The target is an EthD family reductase from Alphaproteobacteria, possibly one domain of a larger protein, and the binder is a nanobody of 113 residues. Every structure and binding effect described here is inferred by computation, not observed in an experiment.

Target sequence: MLTLCAYYEGDVPEGDRQRFDDHVRNIHLPLVARYPGLHSLRYHRGTPWNGAGPDHYLAFELGFASRADFDRAMASDIRRQAREDVGNFLPLFRGTVRHVLHETDDIPVPG

Starting nanobody: EVQLVESGGGVVQPGGSLRLSCVASRIDLKDRIMAWYRQTPGNQRDWLATISMAGRTTYADSVKGRFTVSRDNAKNTVYLQMNSLRPEDTALYYCRDLFDNYWGQGTLVTVSS

Modelled complex:
């Protein structure tokens, strides 16, 4: 399984936060959810750990069952539309977006 | 290395107009979403306008109707046309590549009587 993560390292000024969050949740993520070959989509909001952080304002997690599914998604018109949509919210974000591609193995949790 | 260079700033009277340019090297702007920001002393950079790869534009409420962003991909350049300028538009103006977070050095605009 491949997992593509986008880490939003920074913040959104208070006056823009609701506009940013609403667009991401209600417009951008539904568009990403339409990627062909996408197996799973998770949206993480940073929260403090031991009184520190969070290091990321938010993160997207896109799961793919295979390299072929990943390649199909990356070449798709839906992905092109999602890249265009970035211009509607990313200008409000103060920081950087880092993409990391993982090879992911699920480890069974004993029941 | 990628460079974004703004130009076209200067001193203008209220109600006047200026056109800013952002010329890029070592990056192809046709594949980028580009944005303009401005900064006053002691404050963070404020977003003004964005132009997408397909040419779709969006604007902050403070400049909507007065500022127009455009691009000329053949010249690898993004423009900001600023009309009906006000004293509160006085700032250092920056262009930005959203995908790789490159910034220019800024060009100063002063609107004064």
């Amino acid at each position: 399984m491949l997992t593509l993560c986008a880490y939003y390292e920074g913040d959104v000024p208070e006056g823009d936060r609701q506009r940013f969050d609403d667009h991401v949740r209600n417009i951008h993520l539904p568009l990403v959810a339409r990627y062909p070959g996408l197996h799973s989509l998770r949206y993480h909001r940073g929260t403090p750990w031991n009184g520190a952080g969070p290091d990321h304002y938010l993160a997207f997690e896109l799961g793919f069952a295979s390299r072929a599914d990943f390649d199909r998604a990356m070449a798709s018109d839906i992905r092109r539309q999602a890249r265009e949509d970035v211009g509607n919210f990313l200008p409000l974000f103060r920081g950087t977006v880092r993409h990391v591609l993982h090879e992911t193995d699920d480890i069974p949790v004993p029941g | 290395e990628v460079q974004l260079v703004e130009s076209g700033g200067g001193v203008v009277q209220p109600g006047g107009s200026l056109r800013l340019s952002c010329v890029a090297s070592r990056i192809d702007l046709k594949d980028r979403i580009m944005a303009w920001y401005r900064q006053t002393p002691g404050n963070q950079r404020d977003w003004l306008a964005t132009i997408s790869m397909a040419g779709r534009t969006t604007y902050a409420d403070s400049v909507k109707g007065r500022f127009t962003v455009s691009r000329d991909n053949a010249k690898n350049t993004v423009y900001l046309q600023m009309n009906s300028l006000r004293p509160e538009d006085t700032a250092l103006y920056y262009c930005r590549d959203l995908f790789d977070n490159y910034w220019g050095q800024g060009t100063l605009v002063t609107v004064s009587s």

Residues are numbered sequentially along each chain, not by an antibody scheme. The site centers on a largely helical stretch of the target, from Arg83 to Leu92, and continues through Phe93 into a strand carrying Arg94, Gly95 and Thr96. The nanobody meets it with its three loops (CDR1, CDR2 and CDR3) and several framework residues. Each mutant is built from, and compared with, the reference: the best design so far, beginning with the starting sequence. All changes are in the binder.

Problem: Is binding predicted to be tighter or looser after Ile33Arg/Ser52Glu/Ala54Val?

Solution: Much looser, and the mutant cannot be placed reliably on the target. In the reference, CDR1's Ile33 rests against the target's Glu84, Val86 and Gly87, while CDR2's Ser52 and the backbone of Ala54 hydrogen-bond to Glu84. Arginine may crowd the first patch, and Glu52 may repel the target's glutamate, but the three changes cannot be judged separately.

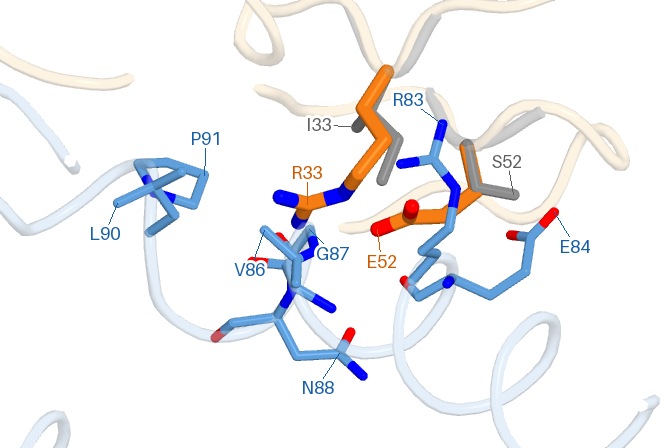
Ile33Arg and Ser52Glu laid onto the reference pose near the target's Glu84, Val86 and Gly87, with old side chains gray, new ones orange and target residues blue. These views use one predicted model apiece and draw its polar contacts as dashes; only those that persist from model to model count as bonds in the text.

Problem: By your best estimate, does Arg96Glu strengthen, weaken or preserve binding?

Solution: It weakens it greatly, by this estimate, leaving no dependable binding position. Arg96, in CDR3, only grazes the target's Leu90, Pro91, Phe93 and Gly95, so its contacts hardly explain the size of the loss. A negative charge may be unwelcome near the backbone oxygens there.

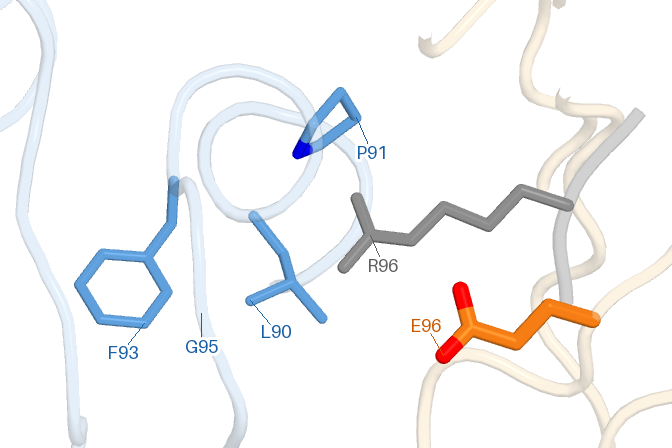
Arg96Glu beside the target's Leu90, Pro91, Phe93 and Gly95.

Problem: Would Asp31Gly likely compromise the binder's hold?

Solution: Unlikely; the hold is predicted to tighten, and this mutant becomes the reference. Position 31 in CDR1 brushes the target's Arg83 both before and after, so the contacts offer no explanation. Glycine may let the loop settle more comfortably.

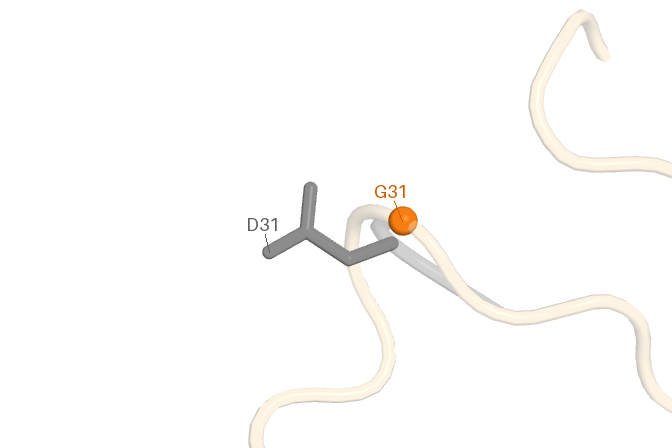
Asp31Gly, with no target residue close enough to be drawn.

Problem: With Leu98Ile, would the binder be expected to hold the target more firmly?

Solution: No, less firmly, so the change is not kept. Leu98 in CDR3 lies against the target's Pro91, and isoleucine reaches Leu90 as well. Both side chains are hydrophobic, and the contacts do not account for the loss: touching more of the target does not guarantee a better design.

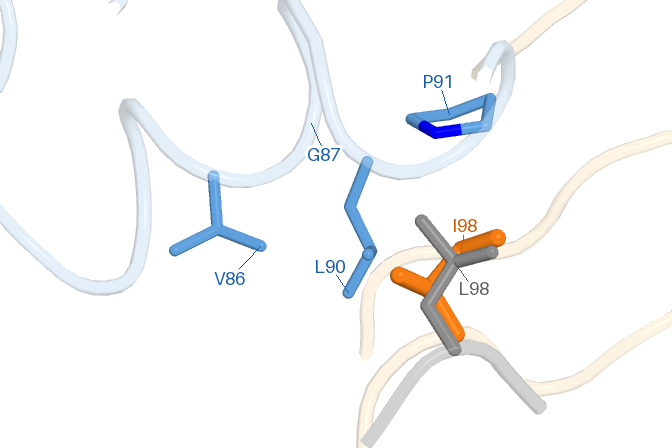
Leu98Ile with the target's Val86, Gly87, Leu90 and Pro91.

Problem: How would you describe the predicted impact of Ala54Pro on binding?

Solution: Strongly negative, most likely, and the binding position becomes uncertain. Ala54 hydrogen-bonds to the target's Glu84 through its backbone. Proline has no amide hydrogen to donate and restricts backbone shape, so it probably removes that bond or distorts CDR2.

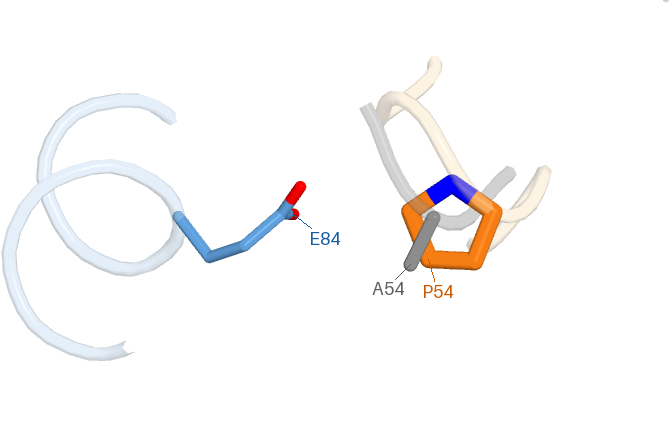
Ala54Pro next to the target's Glu84.

Problem: Is the Ser52Thr mutant predicted to bind better or worse than the reference?

Solution: Better, and it takes over as the reference. Threonine keeps serine's hydrogen bond to the target's Glu84 and also nestles against that residue, plausibly through its extra methyl group. Elsewhere, the binder's Arg96 gains a hydrogen bond to the backbone of the target's Gly95, and its Leu98 now meets the target's Leu90.

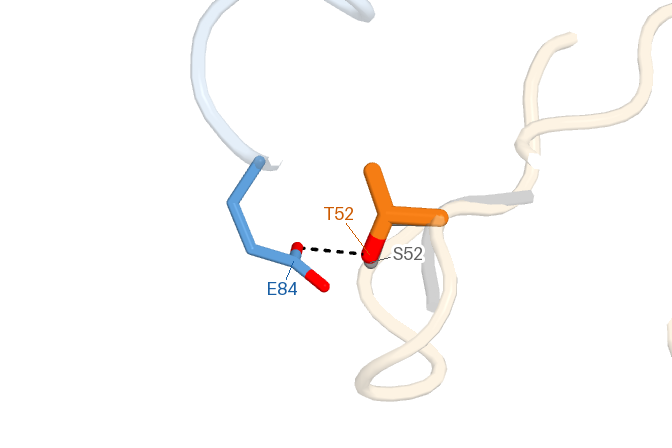
Ser52Thr next to the target's Glu84.

Problem: Should we expect tighter or looser binding after Thr50Glu?

Solution: Far looser, with no trustworthy placement on the target. Thr50 in CDR2 sits against the target's Gly87 and Pro91. That surface offers no countercharge and probably little room, making it a poor home for a longer, acidic side chain.

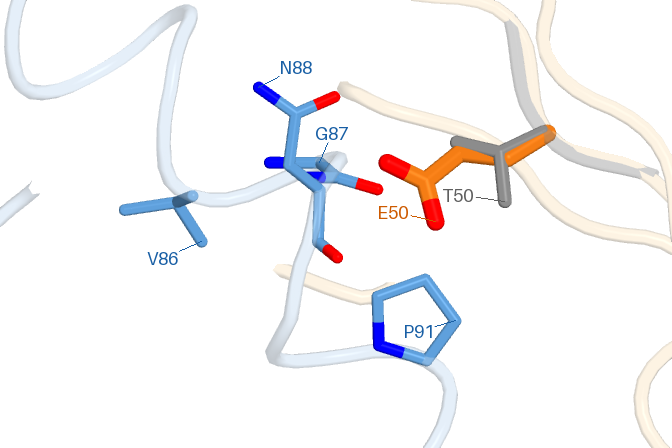
Thr50Glu laid onto the reference pose, with the target's Val86, Gly87, Asn88 and Pro91.

Problem: Would you estimate that Gly31Gln/Met53His/Arg96Tyr strengthens, weakens or preserves binding?

Solution: It weakens it sharply, by this estimate, and the binder sits differently. Gln31 loses glycine's faint contact with the target's Arg83. In CDR2, Met53 lies against the target's Arg83 and Glu84, whereas His53 touches and hydrogen-bonds to Glu84 alone. Arg96's hydrogen bonds to the backbone of the target's Phe93 and Gly95 disappear, and tyrosine merely skims the target's Thr96, Val97 and Arg98. That loss is a plausible cause, though not an isolated one.

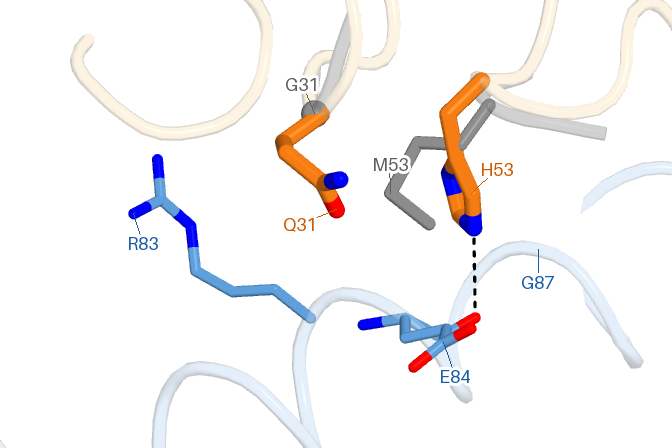
Met53His and Gly31Gln, with the old binder laid onto the new pose, near the target's Arg83, Glu84 and Gly87.

Problem: Is Ile33Tyr/Phe99Gln/Asn101Leu likely to compromise the hold on the target?

Solution: Yes, severely, according to the prediction, which yields no convincing complex. Tyrosine adds bulk where Ile33 fits against the target's helix. In CDR3, glutamine replaces the ring that covers the target's Arg83 and Val86, and leucine lacks the amide with which Asn101 hydrogen-bonds to the backbone of the target's Gly95. Any of these could contribute.

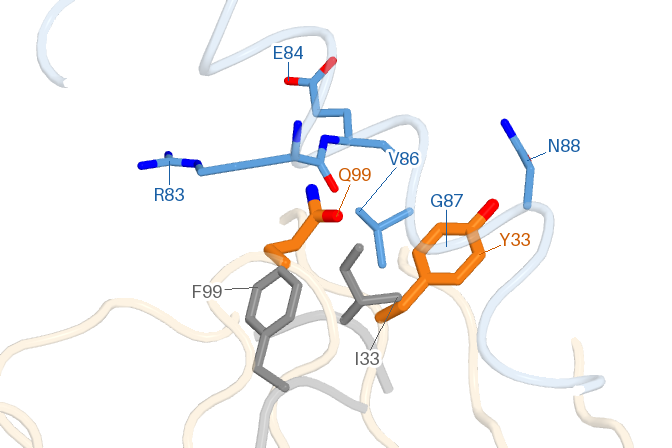
Ile33Tyr and Phe99Gln near the target's Arg83, Glu84, Val86 and Gly87.

Problem: Given Thr52Asn, would the modelled binder hold on more firmly?

Solution: No, much less firmly. Threonine both touches and hydrogen-bonds to the target's Glu84, while asparagine scarcely reaches it. The backbone bonds from the binder's Met53 and Ala54 to Glu84 also vanish, as does the bond from its Arg96 to the target's Gly95. A short hydroxyl side chain seems to help position the whole loop, and being polar is apparently not enough.

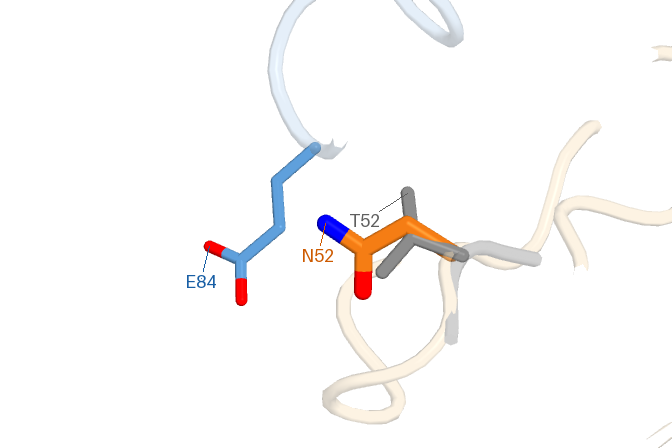
Thr52Asn next to the target's Glu84.

Problem: What impact on binding would you predict for Arg32Glu/Leu98Ile/Asp100His?

Solution: Positive, most likely, and all three changes pass into the reference. Neither position 32 in CDR1 nor position 100 in CDR3 makes lasting contact with the target, before or after. Ile98 meets the target's Leu90 and Pro91, just as leucine does. The binder's Arg96 gains a hydrogen bond to the backbone of the target's Pro91, perhaps through altered loop shape. Leu98Ile alone was unfavorable in an earlier background, so the credit belongs to the combination.

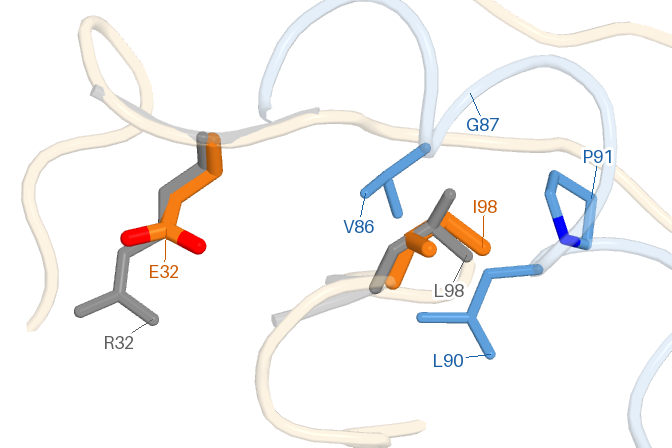
Leu98Ile and Arg32Glu, with the target's Val86, Gly87, Leu90 and Pro91.

Problem: Would the Arg96Trp mutant be expected to bind better or worse than the reference?

Solution: Far worse, with no well-defined position on the target. Arg96 now hydrogen-bonds to the backbone of the target's Pro91, Phe93 and Gly95. Its flexible chain ends in several hydrogen-bond donors, an arrangement that a rigid ring probably cannot copy. This fits the failures of glutamate and, among other changes, tyrosine.

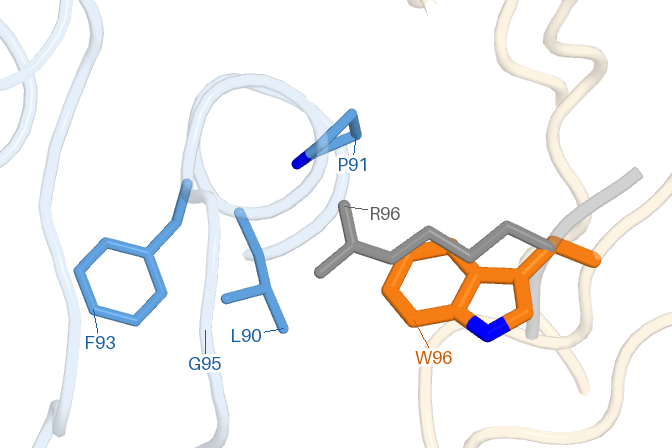
Arg96Trp beside the target's Leu90, Pro91, Phe93 and Gly95.

Problem: Does Thr52Gln/Phe99Gln/Asn101Met give tighter or looser predicted binding?

Solution: Looser, by a wide margin. Gln52 hydrogen-bonds to the target's Asn88 instead of Glu84. Gln99 gives up phenylalanine's contact with the target's Val86 and hardly meets Arg83. Met101 still touches the target's Thr96 but loses the bond to Gly95. The binder's Ile33, Thr50 and Met53 also lose contacts, though Ile33 gains one with the target's Glu84. The damage appears widespread and cannot be assigned to one change.

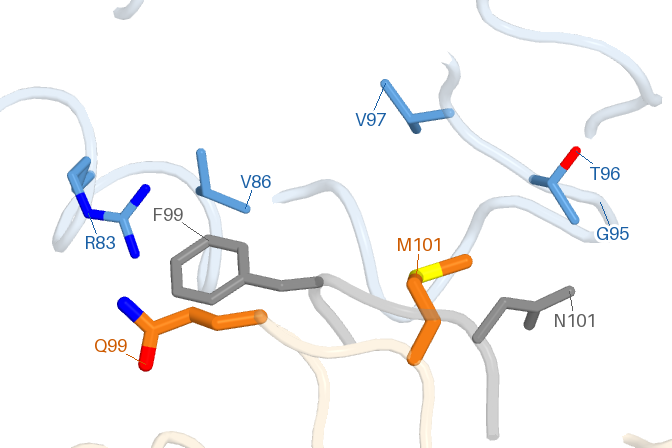
Asn101Met and Phe99Gln with the target's Arg83, Val86, Gly95 and Thr96.

Problem: What is your best estimate for Arg56His: is binding strengthened, weakened or preserved?

Solution: Roughly preserved, by this estimate, and the reference stands. Arg56 in CDR2 hydrogen-bonds to the target's Asn88 and to the backbone of Glu84, whereas histidine only grazes Glu84. Those bonds seem to add little, perhaps because water can replace them.

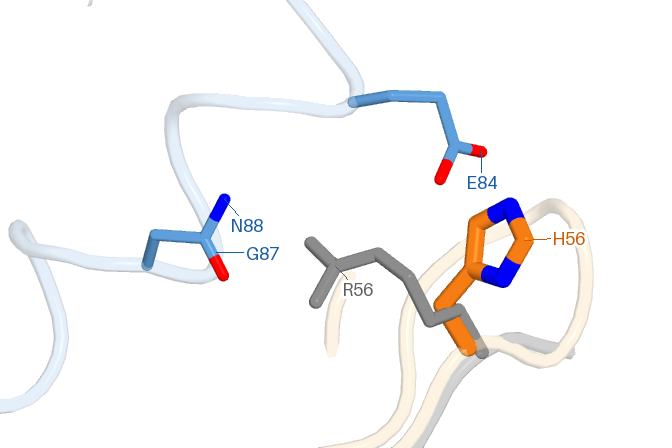
Arg56His near the target's Glu84, Gly87 and Asn88.

Problem: Would you expect Glu32Lys/Ile98Leu/Asn101Asp to compromise the binder's hold?

Solution: Yes, the predicted hold suffers badly. Position 32 still has no stable target contact, and Leu98 keeps isoleucine's contacts. Asp101 touches the target's Gly95 but loses the hydrogen bond, plausibly because aspartate cannot donate one. The binder's Phe99 moves from the target's Arg83 toward Val97 and His99, and its Gly31 gains a backbone bond to Arg83. Meanwhile, the binder's Thr50 leaves the target's Gly87, and its Met53 loses the bond to Glu84. The new contacts apparently fail to compensate, but no single change can be blamed.

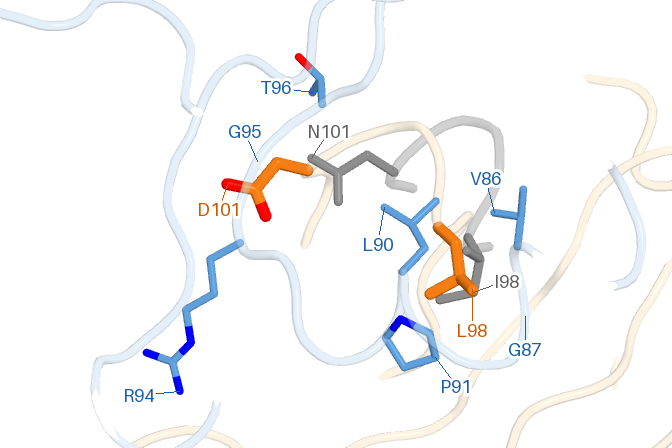
Ile98Leu and Asn101Asp with the target's Leu90, Pro91, Gly95 and Thr96.

Problem: With Arg56Gly, would the binder be predicted to grip more firmly?

Solution: No, about as firmly as before, so arginine stays. Glycine gives up the hydrogen bonds to the target's Glu84 and Asn88, while the binder's Trp47 and Ala54 gain contacts with the target's Arg19 and Glu84, respectively. Together with the histidine result, this suggests that side chain 56 is dispensable.

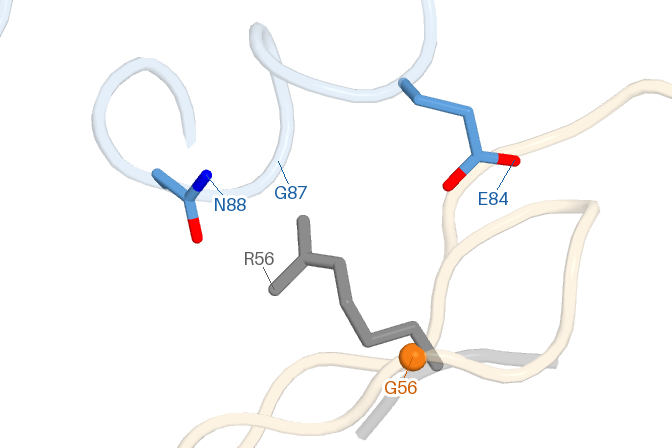
Arg56Gly near the target's Glu84, Gly87 and Asn88.

Problem: How would you describe the expected impact of Ile33Ser/Arg56Gln/Asn101Asp on binding?

Solution: Very negative, most likely, and no reliable complex emerges. Serine removes the hydrophobic bulk that Ile33 sets against the target's Val86 and Gly87, and aspartate again replaces the donor that bonds to the target's Gly95. Since position 56 tolerates other replacements, those two changes are the likelier causes, although neither is tested alone.

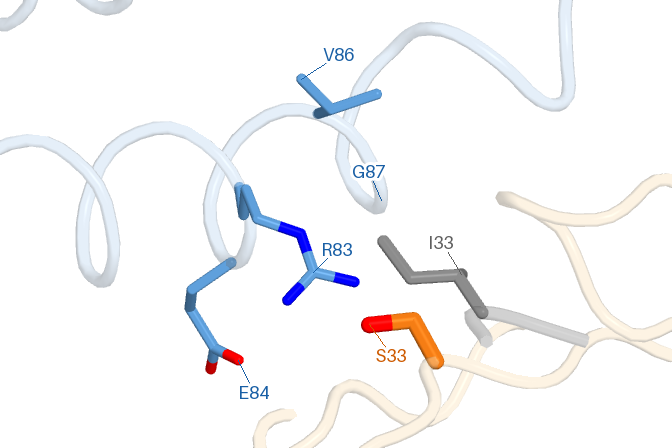
Ile33Ser with the target's Arg83, Glu84, Val86 and Gly87.

The best design overall carries Asp31Gly/Arg32Glu/Ser52Thr/Leu98Ile/Asp100His. It is predicted to bind far better than the starting nanobody, with a confidently modelled interface.

Final sequence: EVQLVESGGGVVQPGGSLRLSCVASRIDLKGEIMAWYRQTPGNQRDWLATITMAGRTTYADSVKGRFTVSRDNAKNTVYLQMNSLRPEDTALYYCRDIFHNYWGQGTLVTVSS

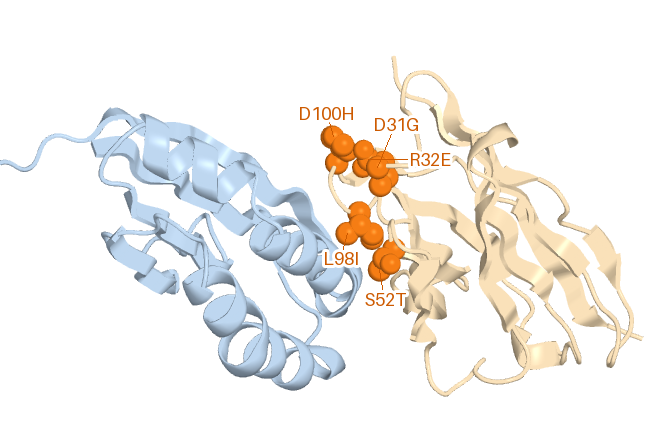
The whole final complex, with the target pale blue, the binder pale orange and side chains that differ from the start as orange spheres.

Against this target, the predictions favor two polar anchors. One grips the target's Glu84 with a small hydroxyl side chain at binder position 52, preferably threonine, and the backbone of residues 53 and 54. The other offers hydrogen-bond donors to the target's backbone: Arg96 to Pro91, Phe93 and Gly95, and Asn101 to Gly95.

Between these anchors, the predictions favor close, mostly nonpolar contact. The binder's Ile33 and Phe99 cover the target's Val86, while its Thr50 and Ile98 meet the target's Pro91, joined by the framework's Trp47 and a hydrogen bond from Tyr37. The evidence for binder positions 33, 53, 99 and 101 comes only from combined changes, and the choice between leucine and isoleucine at 98 appears to depend on context. Glycine is preferred to aspartate at 31, and position 56 is permissive. The predictions advise against glutamate at 50 or 96, aromatic rings at 96, amide side chains at 52 and proline at 54.